Scientist: The target is a polymerase beta nucleotidyltransferase domain-containing protein from unclassified Deltaproteobacteria, possibly just one domain of it.

Its sequence is: MDAMKDRFISPETRRSIADMARKRGLSLVVLFGSVAANAARPDSDIDIAVKFGDGDSGLPRILEVQEEISGLFQGREVDLSVLDRADPLFMKKIAEQCEFLYAEPGEAAAFLLTAFRRYQDHRKYLDMEREFAADYVKRIAS

The starting minibinder is: MEELEEEAEELIEEAMELLEEIEDPDFKKFAKAILRGFMSSPEFKNDPEYQKALMTFAEELLEILKER

Folding the sequences together gives this model.
């Protein structure tokens, strides 16, 4: 029980996650937060984000996923989030410290690029507002 | 297949060089995390759409740096 203590996701668990994802119509399953960053304490919650392949993230489907994925992590609490409804800052939070547990072709890459673009667009919008406000103030103050 | 791996390695190296030129520390940290995500993705080396997305990421980084 040496260097293996850092592994939260055994090969068996990863296979179970893939089976669950196919069964429940998930196109992406992402581990993020302190566990993904190797900063988790023994009692830390496991942060998981999921994406439904058909875009239907209704409550019954979410509850089914929550129940099944919680069973896979043997008594640890799983904090489940849905990527289908994530805003740019939440996508940034996930992408900063993530490990992909399951991804259909193209889905992981699309998530990463989308998170980058949405945050860059957010930054550009704020910069333009600051420049406009600064120019206006200068004209009034003169 | 080997061509995709070699192209991915070149894109990763290019992106790493561009990332070091970013002045905003918060944005630099985030862009580095995005690159790390590409490198750790389960579809790395096996998906042509991965290469397209990584190339797009590198091109967007270059565009941002040119606007200084």
């Amino acid at each position: 029980m040496d260097a293996m203590k850092d592994r939260f996701i055994s090969p068996e668990t990863r296979r179970s996650i893939a089976d669950m994802a196919r069964k429940r119509g998930l196109s992406l399953v992402v581990l993020f937060g302190s566990v993904a960053a190797n900063a988790a304490r023994p009692d830390s919650d496991i942060d998981i984000a999921v994406k439904f392949g058909d875009g239907d993230s209704g409550l019954p489907r979410i509850l089914e996923v929550q129940e099944e994925i919680s069973g896979l992590f043997q008594g640890r609490e799983v904090d489940l989030s849905v990527l289908d409804r994530a805003d740019p800052l939440f996508m940034k939070k996930i992408a900063e410290q993530c490990e992909f547990l399951y991804a259909e072709p193209g889905e992981a890459a699309a998530f990463l690029l989308t998170a980058f673009r949405r945050y860059q667009d957010h930054r550009k919008y704020l910069d333009m507002e600051r420049e406009f406000a600064a120019d206006y103030v200068k004209r009034i103050a003169s | 297949m080997e061509e995709l791996e070699e192209e991915a390695e070149e894109l990763i190296e290019e992106a790493m060089e561009l990332l070091e030129e970013i002045e905003d520390p918060d944005f630099k940290k985030f862009a580095k995390a995005i690159l790390r995500g590409f490198m750790s993705s389960p579809e790395f080396k096996n998906d042509p759409e991965y290469q397209k997305a990584l190339m797009t990421f590198a091109e967007e980084l270059l565009e941002i740096l040119k606007e200084r």

How does it sit?

Colleague: Every structure and binding effect here comes from computation, not experiment. The binder's second and third helices lie against a mostly helical surface. Binder F27, F30, I34, F38, F57, L61 and I64 cover a hydrophobic patch including target L112, F116 and Y119. Around it, binder D24, D26 and E60 form salt bridges with target R123, K92 and R117, respectively.

Scientist: Do F38→W and E49→D together reduce binding to the target?

Colleague: Yes, predicted binding falls sharply. In helix 2, the larger tryptophan keeps F38's contacts with target A109 and L112 and adds L113, but binder I34 loses target F116. In helix 3, shortening E49 removes a marginal contact. The bulkier ring may disturb nearby packing, though the two changes aren't separated.

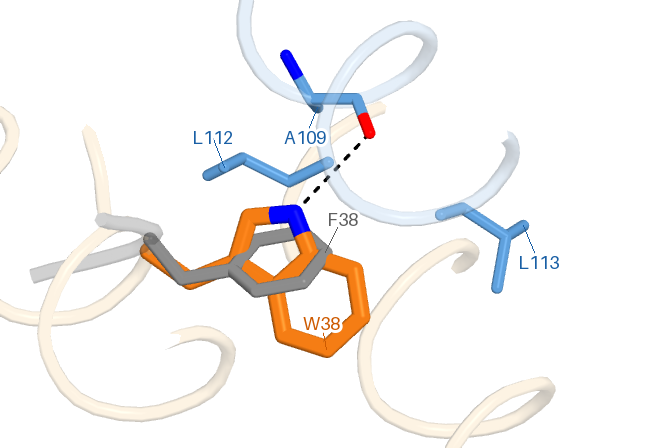
F38→W beside target A109, L112 and L113, with the old side chain gray, the new one orange and target residues blue. Throughout, dashed lines are the polar contacts of just the one model drawn; the text goes by what most predictions agree on, which may be fewer bonds.

Scientist: Does I34→S confer improved recognition of the target?

Colleague: No, predicted recognition is much worse. I34 sits in helix 2 against target L112 and F116, and with serine there is no reliable model of the complex. A small polar side chain probably leaves that greasy space unfilled.

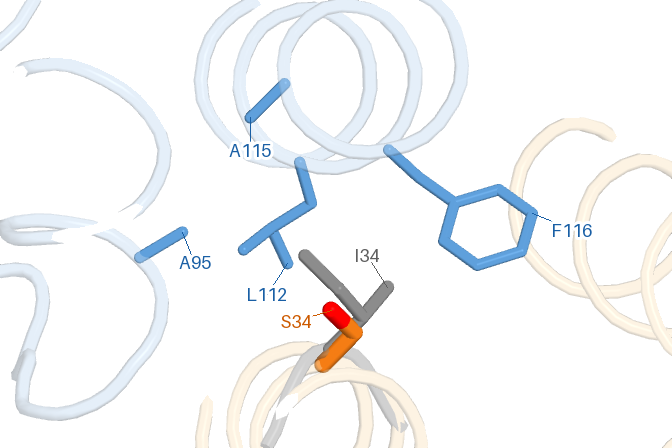
I34→S with target A95, L112, A115 and F116.

Scientist: What's your best estimate of whether E60→K strengthens, weakens or preserves binding?

Colleague: Weakens it greatly, by this estimate. The helix 3 glutamate pairs with target R117, while lysine finds no stable partner, and neighboring binder T56 and L61 lose contacts. Replacing an attraction with two nearby positive charges is the likely cause.

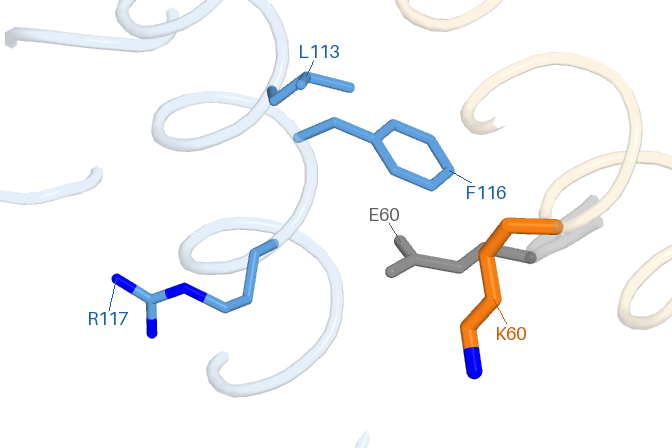
E60→K with target L113, F116 and R117.

Scientist: Do F27→Y and A53→E reduce binding?

Colleague: Yes, the predicted drop is large. Tyrosine keeps F27's contacts and adds a hydrogen bond to target Q120. But glutamate loses A53's contact with target A109, and binder I34 and T56 lose packing. A charge may be unsuitable at that nonpolar spot in helix 3, though either change could be responsible.

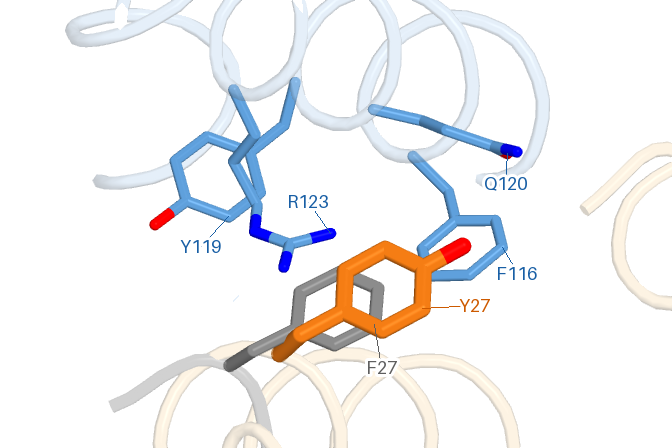
F27→Y with target F116, Y119, Q120 and R123.

Scientist: Does D26→Q improve recognition?

Colleague: No, predicted recognition is essentially unaffected, so we keep the starting design. Glutamine only grazes target Y119, giving up the aspartate's hydrogen bond to it and its salt bridge with target K92. It also removes a negative charge near target E96, which may offset those losses.

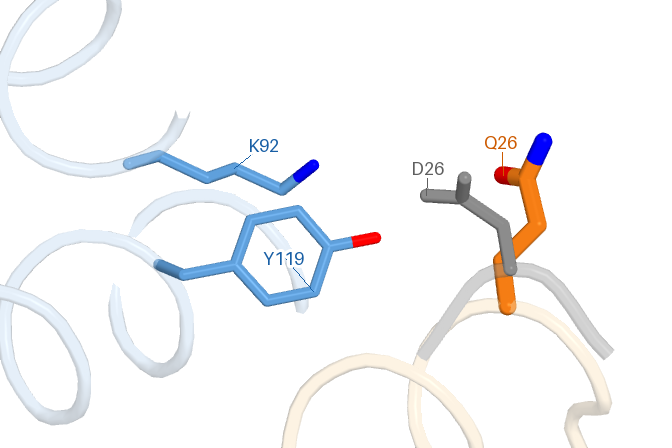
D26→Q with target K92 and Y119.

Scientist: What do you estimate for a candidate with E43→A, A53→T, T56→L and E60→D?

Colleague: Binding is preserved, by this estimate, and none is carried forward. In the binder's loop, alanine loses E43's hydrogen bonds to the backbone of target G106 and A108. In helix 3, T53 adds target L113, L56 keeps touching it, and D60 still pairs with target R117. Gains and losses may cancel.

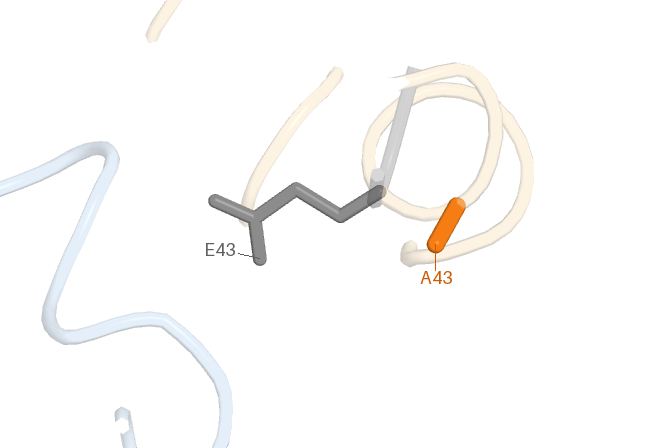
E43→A, with the old binder laid onto the new pose and no target residue close enough to draw.

Scientist: Do F57→M and E60→K reduce binding?

Colleague: Yes, predicted binding drops steeply. These helix 3 positions normally meet target F116 and R117, but this candidate has no dependable pose. Since E60→K is very damaging alone, we can't judge the methionine.

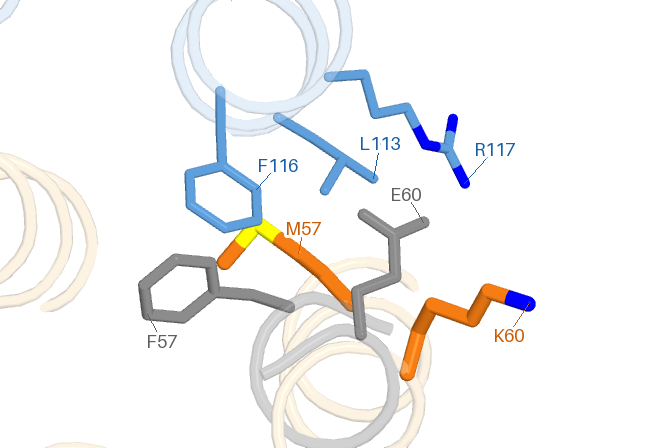
F57→M and E60→K, laid onto the earlier design's pose, with target L113, F116 and R117.

Scientist: Does F27→I confer improved recognition?

Colleague: Yes, predicted recognition improves, and this becomes the working design. The ring near the start of helix 2 touches target F116, Y119 and R123, whereas isoleucine rests against Q120 and R123. Binder A31 now reaches target F116, and binder D26 gains packing on Y119 and a salt bridge with R123. The smaller side chain seems to let the helix settle more snugly.

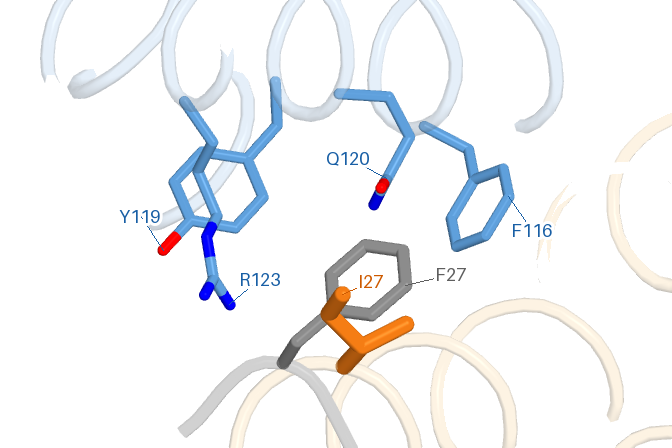
F27→I with target F116, Y119, Q120 and R123.

Scientist: Would D26→L with I34→Y strengthen, weaken or preserve binding?

Colleague: Weaken it greatly, by this estimate, with no trustworthy pose. Leucine cannot make D26's salt bridges or hydrogen bond, and tyrosine brings bulk and a hydroxyl to where I34 meets target L112 and F116. The earlier tolerance of D26→Q makes me suspect the tyrosine, but it isn't isolated.

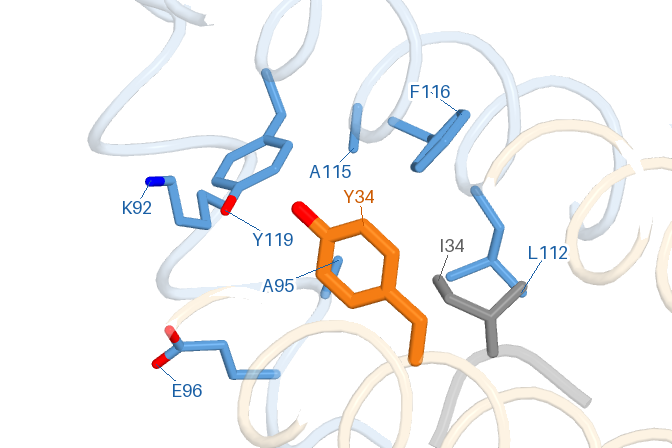
I34→Y with surrounding target residues, including L112, A115 and F116.

Scientist: Does A53→T by itself reduce binding?

Colleague: No, predicted binding holds, and the working design keeps alanine. Threonine retains target A109 and adds L113. There seems to be room for a slightly larger uncharged side chain, but little reward for it.

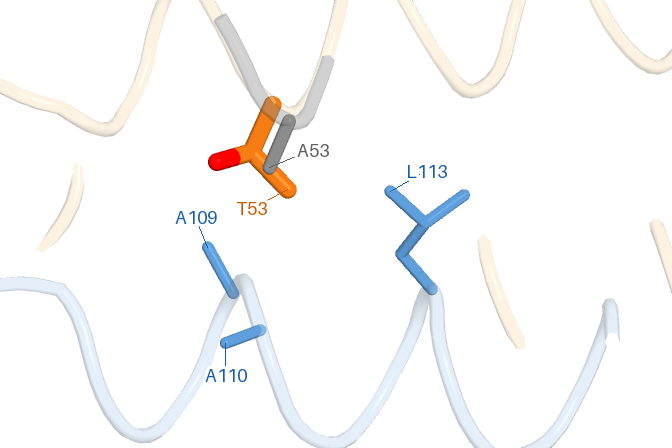
A53→T with target A109, A110 and L113.

Scientist: Do F44→Y and E60→P improve recognition?

Colleague: No, predicted recognition worsens. The loop change removes only a faint contact with target A103. Proline touches target L113 but gives up E60's salt bridge with R117 and its packing on F116, and several other contacts rearrange. The lost charge and proline's tendency to distort helices are plausible causes.

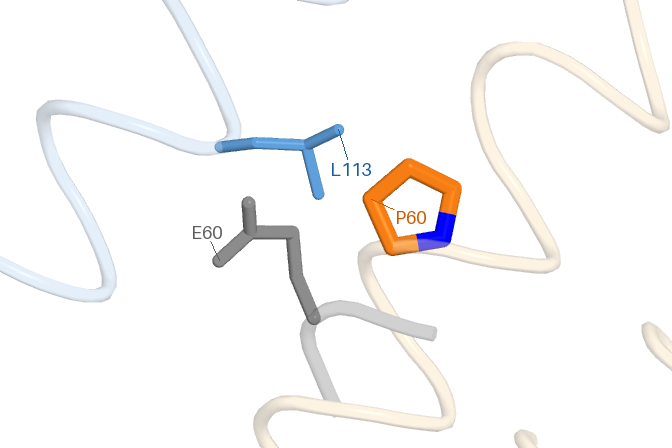
E60→P beside target L113, with the old binder laid onto the new pose.

Scientist: What's your estimate for F30→M, R36→F, D47→E and A53→V together?

Colleague: They weaken binding considerably, by this estimate. F30 in helix 2 spans target K92, A95, E96, A115, F116 and Y119, and methionine loses A95 and E96. Binder R36's slight contact also goes. E47 keeps the hydrogen bond to target G106's backbone, and V53 adds target L113. I suspect the loss of the broad aromatic ring, though the others may contribute.

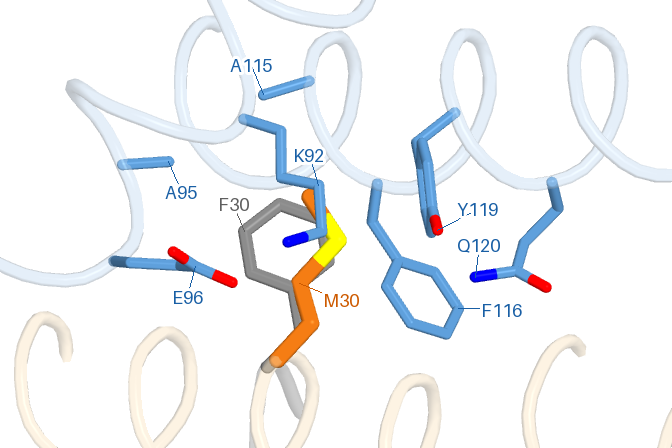
F30→M with surrounding target residues, including K92, A95, E96, F116 and Y119.

Scientist: Does S40→R reduce binding?

Colleague: No, predicted binding holds, and serine stays. It sits at the end of helix 2 without a lasting target contact, and arginine merely brushes target A36 and C98. Binder D26 also loses its salt bridge with target K92, which suggests that pairing is dispensable.

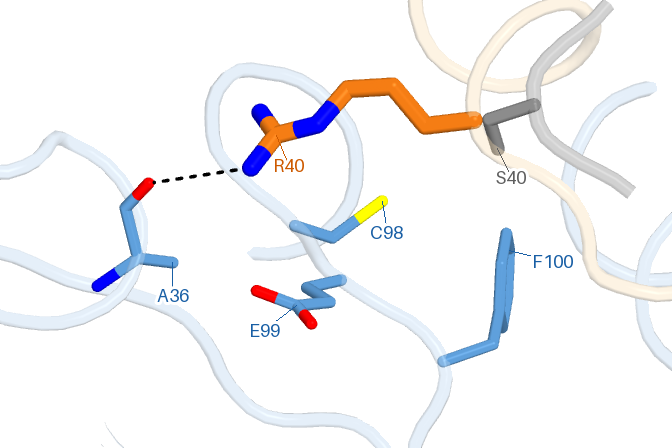
S40→R with target A36, C98, E99 and F100.

Scientist: Do T56→N and E60→D confer improved recognition?

Colleague: Yes, predicted recognition improves, and both join the working design. Position 56 still touches target L113, while position 60 still lies against target F116 and pairs with R117. With the same partners before and after, the contacts don't explain the gain.

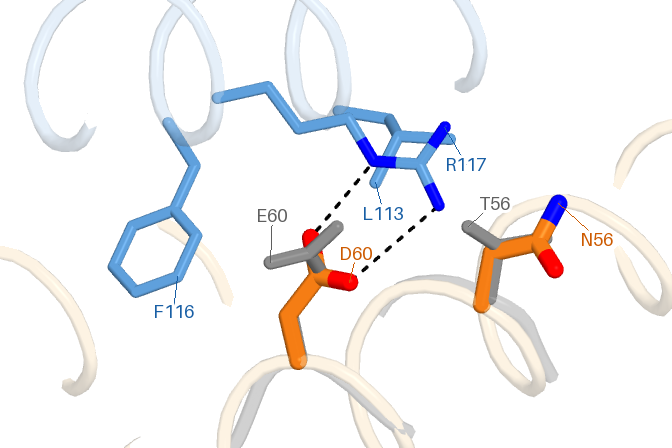
T56→N and E60→D with target L113, F116 and R117.

Scientist: Would S40→R, S41→L, F44→T and N56→L strengthen, weaken or preserve binding?

Colleague: Strengthen it, by this estimate, so all four are carried forward. In the working design, loop residue S41 has no persistent contact, whereas leucine nestles against target F100, A108 and A109. L56 offers target L113 a nonpolar partner, and binder R40 and T44 make no stable contact. The added hydrophobic packing is a likely explanation, but leucine 41 is never tested alone.

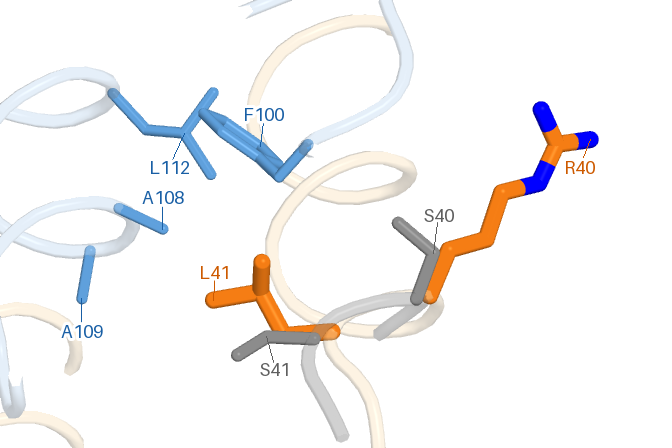
S41→L and S40→R with target F100, A108, A109 and L112.

Scientist: Do A33→M, I34→F, D47→E and F57→L reduce binding?

Colleague: Yes, the predicted loss is severe, and the complex can't be placed reliably. Binder A33 normally meets target E96, D47 bonds to G106's backbone, and I34 and F57 both press on F116. Enlarging two neighbors in helix 2 may crowd the interface while shrinking F57 loosens it. We can't single one out, though every candidate replacing I34 so far fares badly.

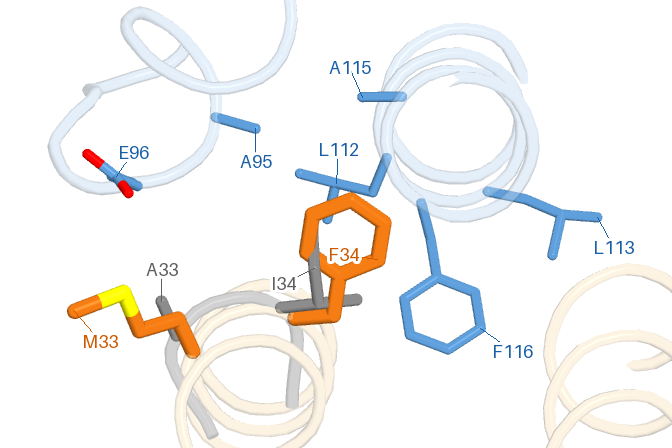
I34→F and A33→M with surrounding target residues, including E96, L112 and F116.

Scientist: Do E49→R, L56→Y, D60→E and E67→Q improve recognition?

Colleague: No, predicted recognition is about the same, so the working design stands. Along helix 3, R49 gains packing on target P105 and G106, Y56 keeps L113, and E60 keeps R117. Q67 gives up a salt bridge with target K124. These may be small effects that balance.

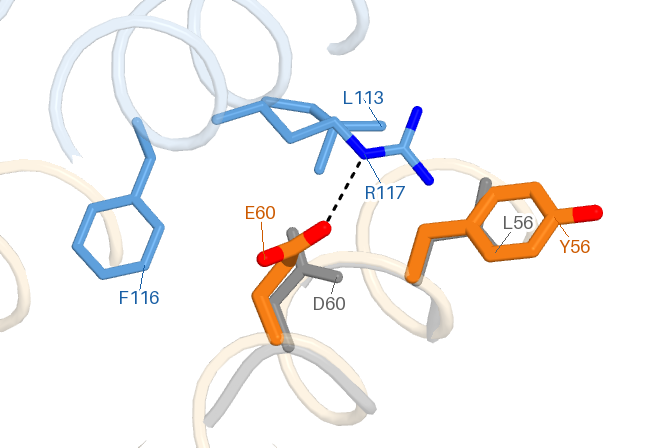
D60→E and L56→Y with target L113, F116 and R117.

Scientist: Which design comes out best overall?

Colleague: The one carrying F27→I, S40→R, S41→L, F44→T, T56→L and E60→D. Its interface is confidently modelled, and its predicted binding is far better than the starting design's.

Its sequence is: MEELEEEAEELIEEAMELLEEIEDPDIKKFAKAILRGFMRLPETKNDPEYQKALMLFAEDLLEILKER

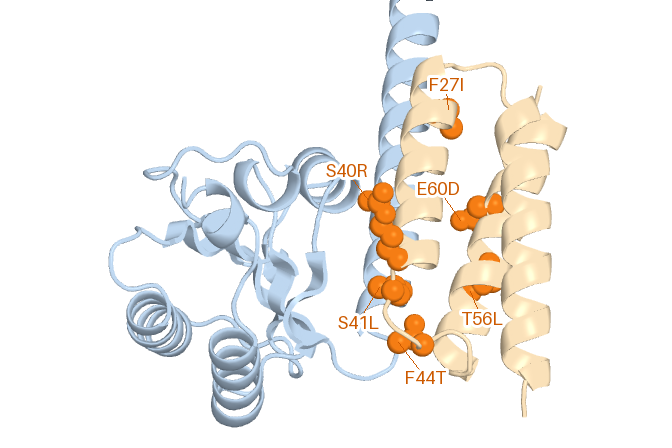
The whole final complex, with the target pale blue, the binder pale orange and side chains that differ from the start as orange spheres.

Scientist: So what does this target want from a binder?

Colleague: The predictions favor closely fitted hydrophobic side chains around target L112 and F116. That means isoleucine at binder 34, supported by F30, F38, F57, L61 and I64, although the evidence for those supporting residues comes from contacts or combined changes. Isoleucine is preferred to phenylalanine at binder 27, and leucine at binder 41 looks useful against target F100, A108 and A109.

They also favor an acid, aspartate or glutamate, at binder 60 facing target R117. Binder 26 tolerates glutamine, 53 accepts alanine or threonine, and 56 accommodates varied side chains.

The clearest things to avoid are serine at binder 34 and lysine at 60. Combined changes also argue against aromatic rings at 34, tryptophan at 38, methionine at 30, glutamate at 53 and proline at 60. Extra contacts alone don't reliably improve predicted binding, so the existing fit and the salt bridge to R117 come first.